The patch this binder starts out covering is mostly one face of a helix near the C-terminus of TresaDRAFT_1418, a UPF0178 protein from Treponema. Lysines mark one end of that face, alanines and larger hydrophobic residues line the middle, and two tyrosines lie at the far end.

Target sequence: MHKLKIWIDADSAPVLMRRSAAEISSRNKCAVVFVANREIPTENAAEMVVCGEGKDEADNYIIRNASKNDIAITRDILFAERLVEKGITAMNDRGTVFTKDNIQDRLLERSMSMNLAEIGLGSKKKSTYGEKELKKFAATFEAELLRHIAAETYGYTL

The binder is a 65-residue minibinder, two helices joined by a loop.

Starting sequence: SPLELYESMQRAKESLVEVFEESGYGSEDQEPGDPSRAELERELALALRSIDFMAGVVLAEAAAA

Initially, the binder's first helix lays L5, M9, A12 and L16 along the target helix, between A139 and A150. On its second helix, F53, M54 and V57 gather around target Y154 and Y156, while E39 and E43 form salt bridges with target R106 and K136, respectively.

Every structure and outcome here is computed, and none has been confirmed by experiment. Each candidate makes two edits to the template, the best binder so far.

## Candidate 1

The way I see it, S8->R with L59->A is a predicted gain for binding. On the first helix, serine only rests against target L146. Arginine keeps that contact and is long enough to hydrogen bond with target N28. Position 59 has no stable contact before or after, so arginine is the likelier contributor, though neither edit is tested alone. Binder E43 also gains a hydrogen bond to target T96. Both edits enter the template.

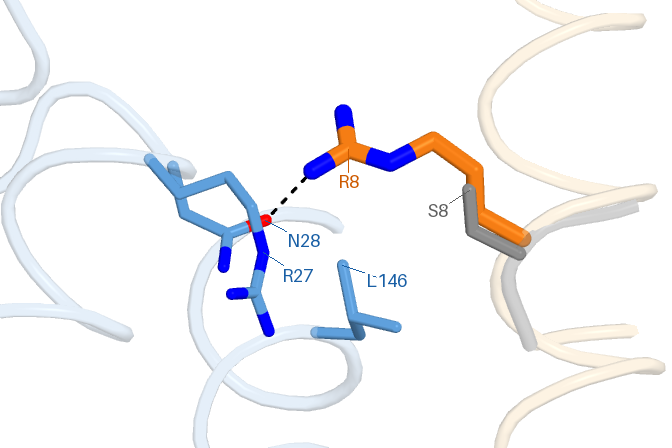
S8->R beside target R27, N28 and L146, with the old side chain gray, the new one orange and target residues blue. The close-ups each come from a single predicted structure, whose polar contacts are dashed; only those that persist from model to model count as bonds in the text.

## Candidate 2

What E43->R and A47->L do to predicted binding is weaken it sharply. The model can no longer place the binder reliably. In the template, binder E43 hydrogen bonds to target T96 and pairs with K136, while binder A47 makes no lasting contact. Reversing a charge beside that lysine could be the trouble, but the two edits cannot be separated here.

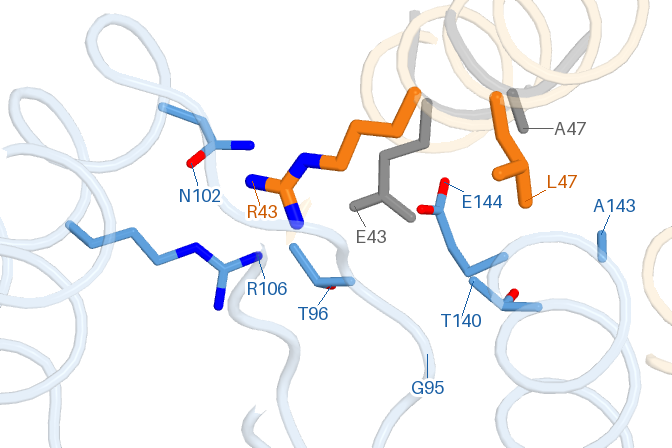
E43->R and A47->L overlaid on the template's pose, near target T96, R106, A143 and E144.

## Candidate 3

Given E39->Y and S50->M, the model would expect greatly diminished binding. Both sit on the second helix, where E39 grazes target R106 and S50 lies against target R147. Methionine may need more room than the serine site offers, but without a trustworthy structure of the new complex, that is a guess.

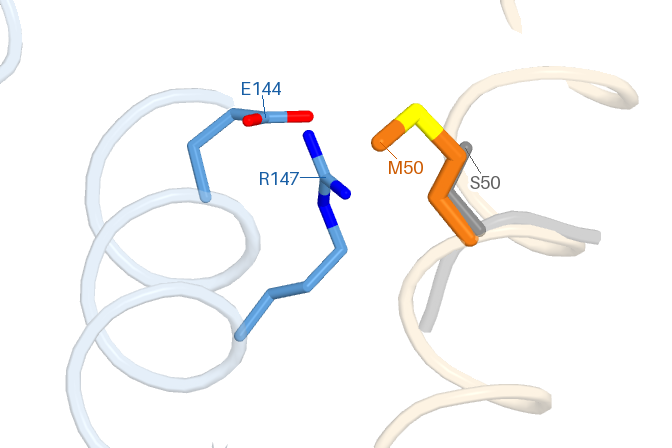
S50->M overlaid on the template's pose, beside target E144 and R147.

## Candidate 4

The predicted effect of R8->H and V57->Y on target engagement is a steep drop from the template, with no dependable docking arrangement. Histidine is shorter than arginine and may miss target N28. Tyrosine, meanwhile, adds bulk where binder V57 meets target Y156. Either could be responsible.

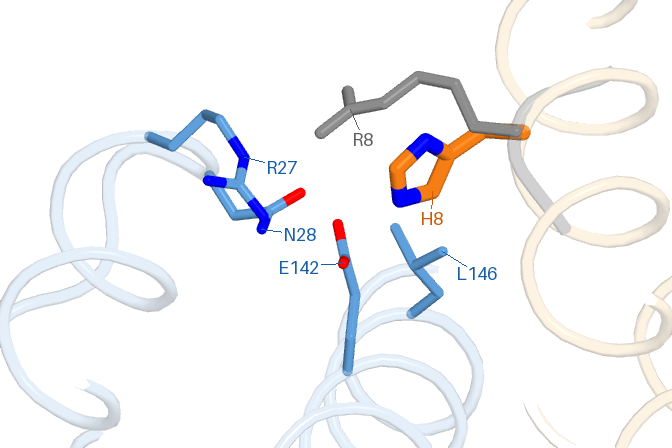
R8->H overlaid on the template's pose, among target R27, N28, E142 and L146.

## Candidate 5

As I read it, R8->Y with E43->Y is a heavy loss for predicted binding. Rigid rings replace two flexible, charged side chains, one bonded to target N28 and the other to target T96 and K136. The binder's position becomes uncertain, plausibly because these polar links are disturbed together.

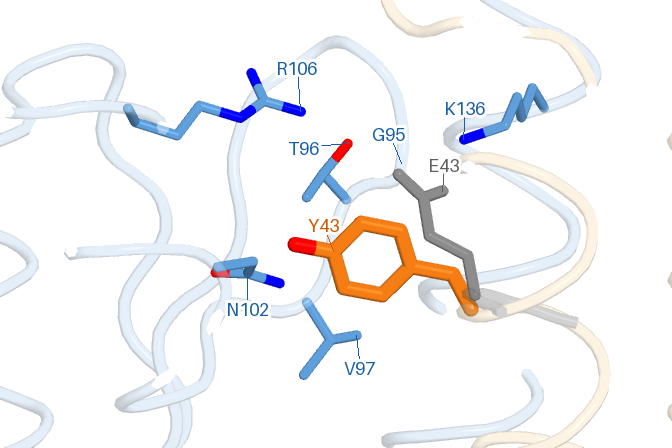
E43->Y overlaid on the template's pose, near target T96, V97, R106 and K136.

## Candidate 6

What F20->Y and L46->R do to modelled binding is weaken it severely. Binder F20, on the first helix, leans on target K136, and binder L46, on the second, just brushes target T99. Both edits add polarity, which can be costly to bury. No reliable complex emerges, however, and the old contacts do not explain so large a fall.

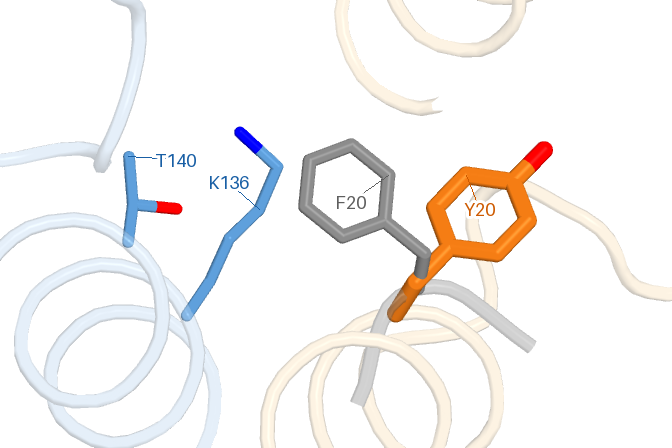
F20->Y overlaid on the template's pose, beside target K136 and T140.

## Candidate 7

Given S27->W and F53->V, the model expects much poorer binding and cannot settle on a placement. Binder S27 is a loop residue without a regular partner, whereas F53 sits against target Y156. Losing that aromatic contact is a reasonable suspect, although a large tryptophan could also disturb the loop.

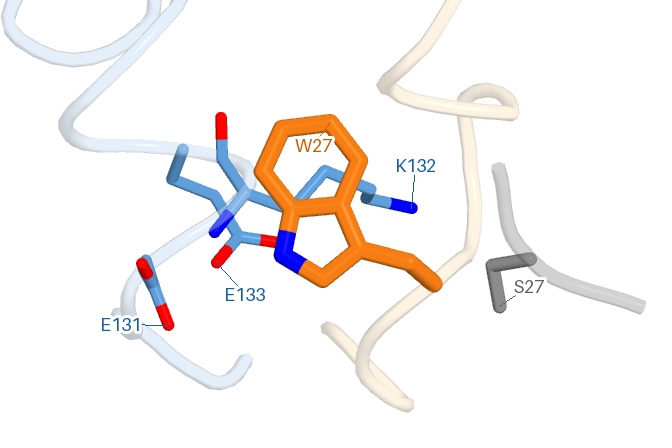
S27->W overlaid on the template's pose, near target E131, K132 and E133.

## Candidate 8

The computed effect of K13->Y and A47->L on target engagement is an improvement over the template. Position 13 has no stable target contact in either form. At position 47, leucine reaches target A143, which alanine did not. A small target side chain leaves room for a larger hydrophobic partner, which may be why this fits.

The whole binder also shifts. Its A12 and L16 leave target A143 and its M9 leaves A150, while its L5 picks up target L146 and I149 and its P2 meets Y154. The same leucine was part of the large loss in candidate 2, so the accompanying edit matters. Both edits join the template, and the contacts that follow start from this new pose.

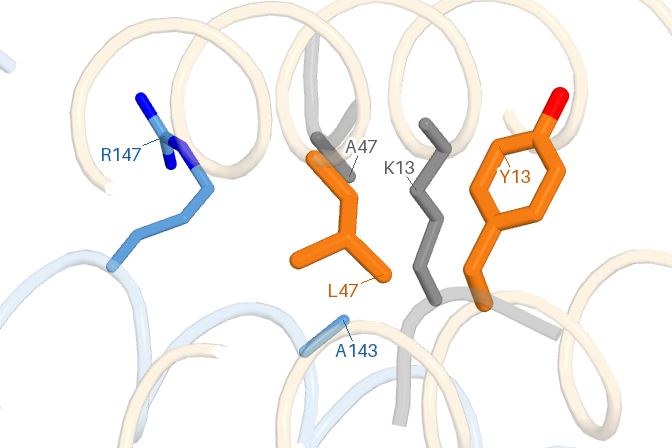
A47->L and K13->Y with target A143 and R147, the earlier binder laid onto the candidate's pose.

## Candidate 9

To my eye, D34->L with E39->D is a non-event for predicted binding. In the binder's loop, leucine trades a salt bridge with target R94 for simple packing, but the hydrogen bonds to target T96 and R106 survive, as backbone bonds can. The shorter acid at position 39 still reaches target N102 and R106. Binder E31 loses its links to target R94 and T128 at no evident net cost. The template stays.

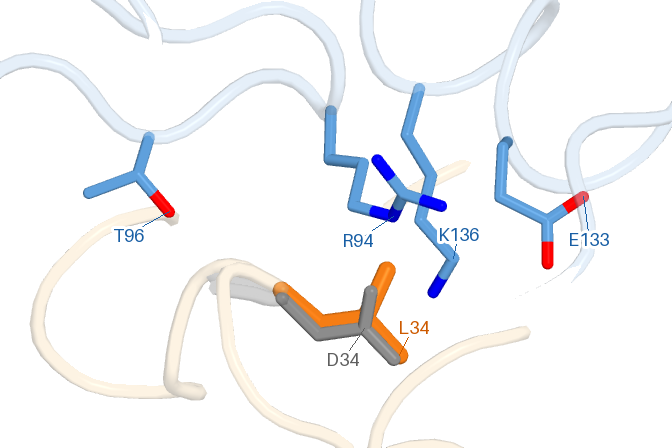
D34->L among target R94, T96, E133 and K136.

## Candidate 10

What E31->L and R49->Y do to expected binding is leave it about as is. Binder E31, in the loop, pairs with target R94 and hydrogen bonds to T128, but also sits near the negative E133. Leucine gives up attraction and repulsion alike and rests on target R94 and K125, perhaps an even trade. Position 49 only skims target Y156 either way. Neither edit is kept.

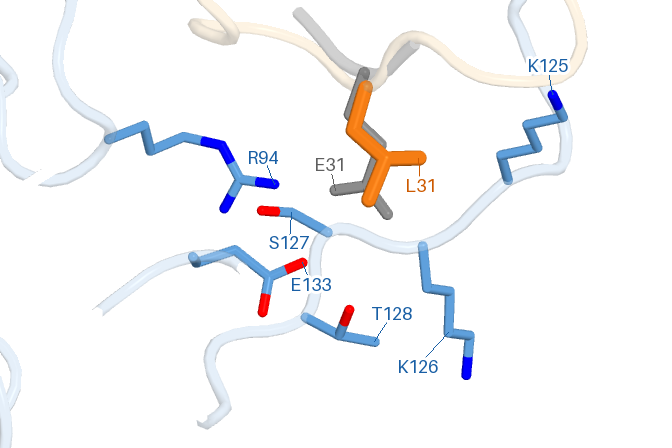
E31->L beside target R94, K125, T128 and E133.

## Candidate 11

Given M9->L and S50->V, the model would expect far weaker binding. Binder M9 contacts target L146, and binder S50 now lies against target Y156. The edits look mild, yet the model finds no convincing way to dock the result. Both introduce branched side chains, which may fit poorly where a flexible methionine and a small serine sat.

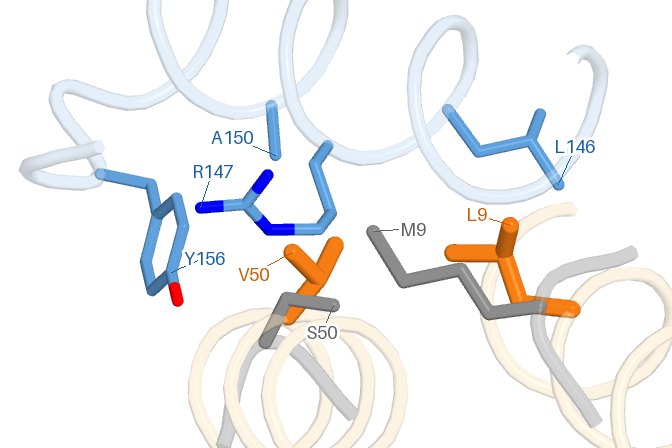
S50->V and M9->L overlaid on the template's pose, with target L146, R147, A150 and Y156.

## Candidate 12

With E43->N and L46->D, predicted target engagement is comparable to the template's. Binder E43 now touches target V97 and the like-charged E144. Asparagine removes that repulsion along with most of the packing, while aspartate at 46 keeps contact with target R147 but puts a new negative charge near E144. Binder R42 gains a salt bridge to target D101. These changes may simply cancel, and the template stands.

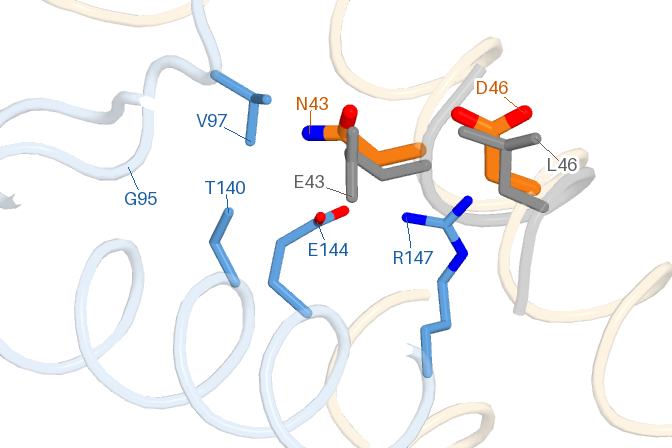
E43->N and L46->D near target V97, T140, E144 and R147.

## Candidate 13

The way I see it, E31->Y with R42->W makes little difference to predicted binding. Tyrosine exchanges the glutamate's polar bonds for contact along the target loop from K125 to S127. Tryptophan loses the arginine's contact with target T99 and finds no steady replacement. Neither original side chain seems essential, but the edits are not carried forward.

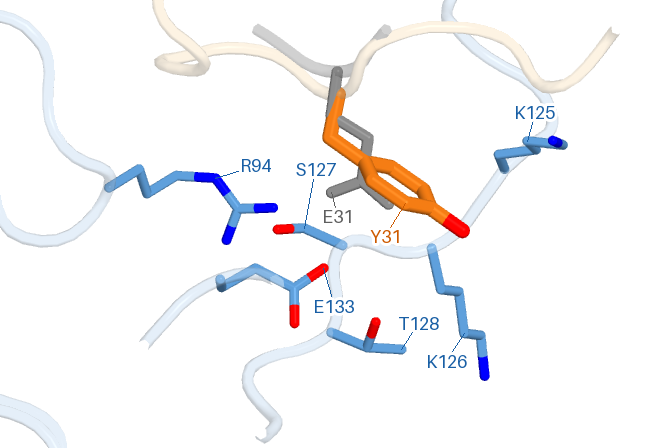
E31->Y with target R94, K125, K126, S127 and T128.

## Candidate 14

What R42->L and L46->W do to computed binding is leave it roughly unchanged. Binder L46 touches target R147, and tryptophan spreads further, onto V97 and T99. But binder position 42 lets go of T99 and binder E43 lets go of V97, so the ring may just take over surface that was already covered. The template remains.

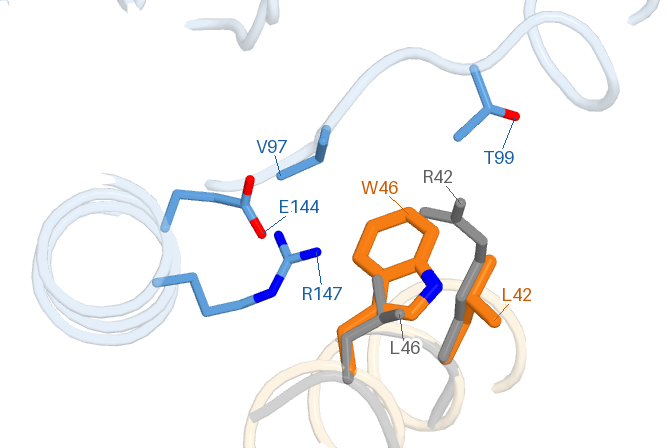
L46->W and R42->L beside target V97, T99, E144 and R147.

## Candidate 15

Given E31->S and R49->K, the model expects essentially unaltered binding. Serine drops the salt bridge to target R94 and the hydrogen bond to T128, and lysine grazes target Y156 much as arginine did. With a third substitution tolerated, binder E31 appears to contribute less than its bonds suggest. These edits are set aside.

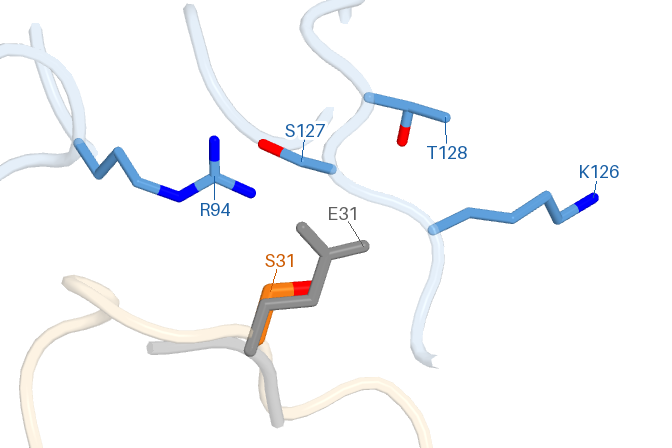
E31->S near target R94, K126, S127 and T128.

## Candidate 16

The modelled effect of E43->R and L46->A on target engagement is negligible, and neither is adopted. Arginine forms a salt bridge with target E144 but approaches the positive R147, possibly swapping one repulsion for another. Alanine at 46 still contacts target R147. Candidate 2 also had R43 and L47 and fared far worse. This one differs by carrying Y13 and A46, a reminder that an edit is judged within its whole sequence.

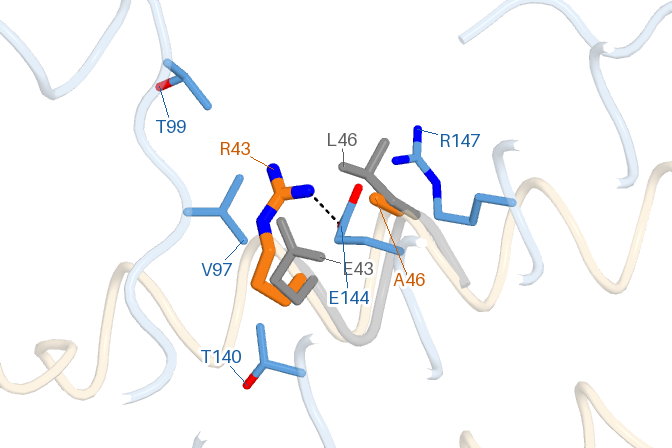
E43->R and L46->A among target V97, T140, E144 and R147.

## Candidate 17

As I read it, P2->I with M54->H is a major predicted loss for binding. Position 2 keeps its contact with target Y154. Binder M54, however, lay against target A150 and Y154, and the more polar histidine leaves both for Y156. The binder shifts, and its L5 comes away from target L146, I149 and Y154. Disruption of this hydrophobic cluster is the likely cause, though either edit could contribute.

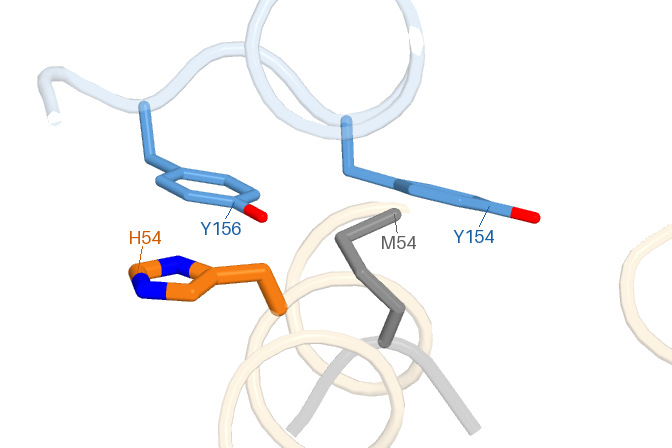
M54->H with target Y154 and Y156, the earlier binder laid onto the candidate's pose.

## Candidate 18

What E43->K and M54->Y do to predicted binding is weaken it greatly. Lysine pairs with target E144 near R147, like the arginine tolerated in candidate 16, so suspicion falls on position 54. Tyrosine retains target A150 and Y154 and even hydrogen bonds to Y156. Yet binder L5 loses target L146 and I149, and binder E18 stops packing against target K135. The ring may be propping the first helix away.

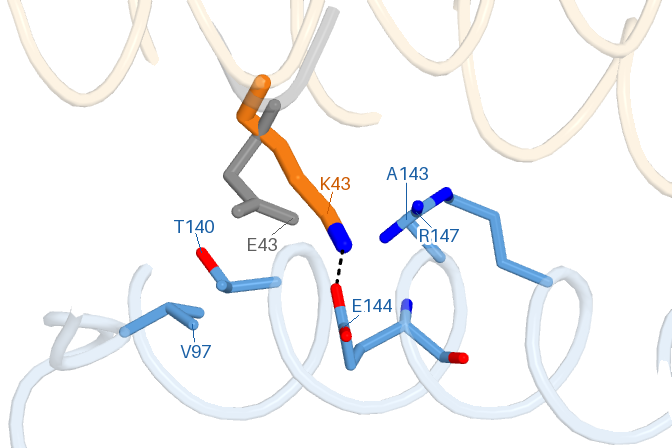
E43->K beside target V97, T140, E144 and R147.

## Candidate 19

Given R8->K and A12->G, the model would expect much the same binding. Lysine preserves the contacts with target N28 and L146 and adds a hydrogen bond to the backbone of R27, suggesting that either long, positive side chain serves. Glycine removes only a faint contact with target L146. The template is retained.

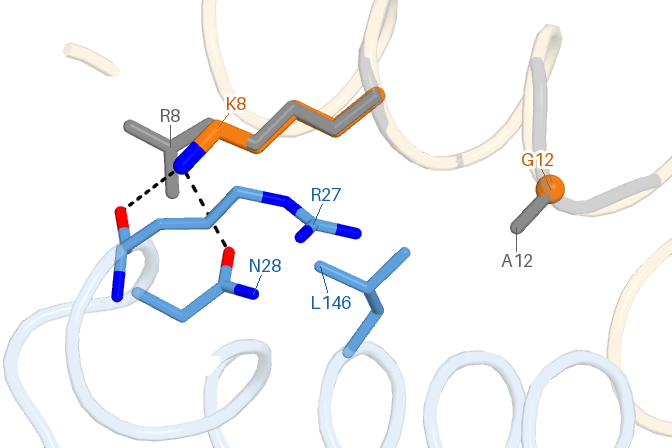
R8->K and A12->G near target R27, N28 and L146.

## The resulting design

The best design is candidate 8, which carries S8->R, K13->Y, A47->L and L59->A. Its predicted binding is far better than the starting design's, and the model is confident in its interface.

Final sequence: SPLELYERMQRAYESLVEVFEESGYGSEDQEPGDPSRAELERELALLLRSIDFMAGVVAAEAAAA

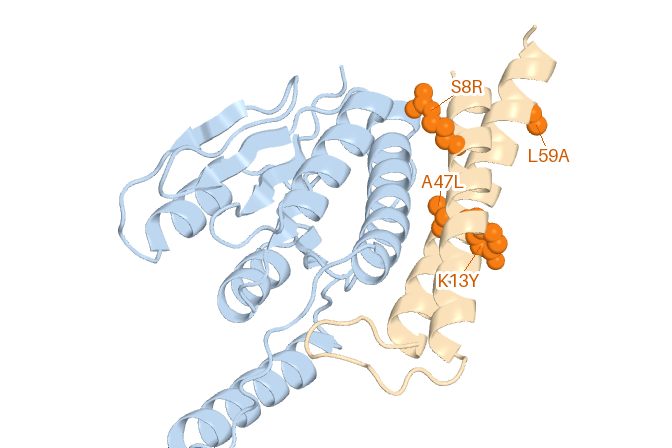
The whole final complex, with the target pale blue, the binder pale orange and side chains that differ from the start as orange spheres.

## What this target wants

The predictions favor close hydrophobic packing over the target's C-terminal patch. Binder L47 covers target A143, binder L5 and M9 meet target L146, and binder P2, F53, M54 and V57 surround target Y154. Beside this patch, they favor a long, positive side chain at binder position 8, arginine or lysine, that can reach target N28.

The remaining interface is more polar. Binder E18 and E22 pair with target K135, an acid at binder position 39 meets target N102 and R106, and the binder's loop makes backbone hydrogen bonds around target T96. On the final template, binder positions 31, 34, 42, 43, 46 and 49 accept quite different side chains without predicted gain.

Because edits come in pairs, the warnings are inferences. The predictions argue against rings at binder positions 8 and 54, anything bulkier than serine at 50, and shrinking F53 or enlarging V57. They favor keeping a flexible methionine at 54, a small residue at 50 and an aromatic ring at 53, fitted closely around the target's two tyrosines.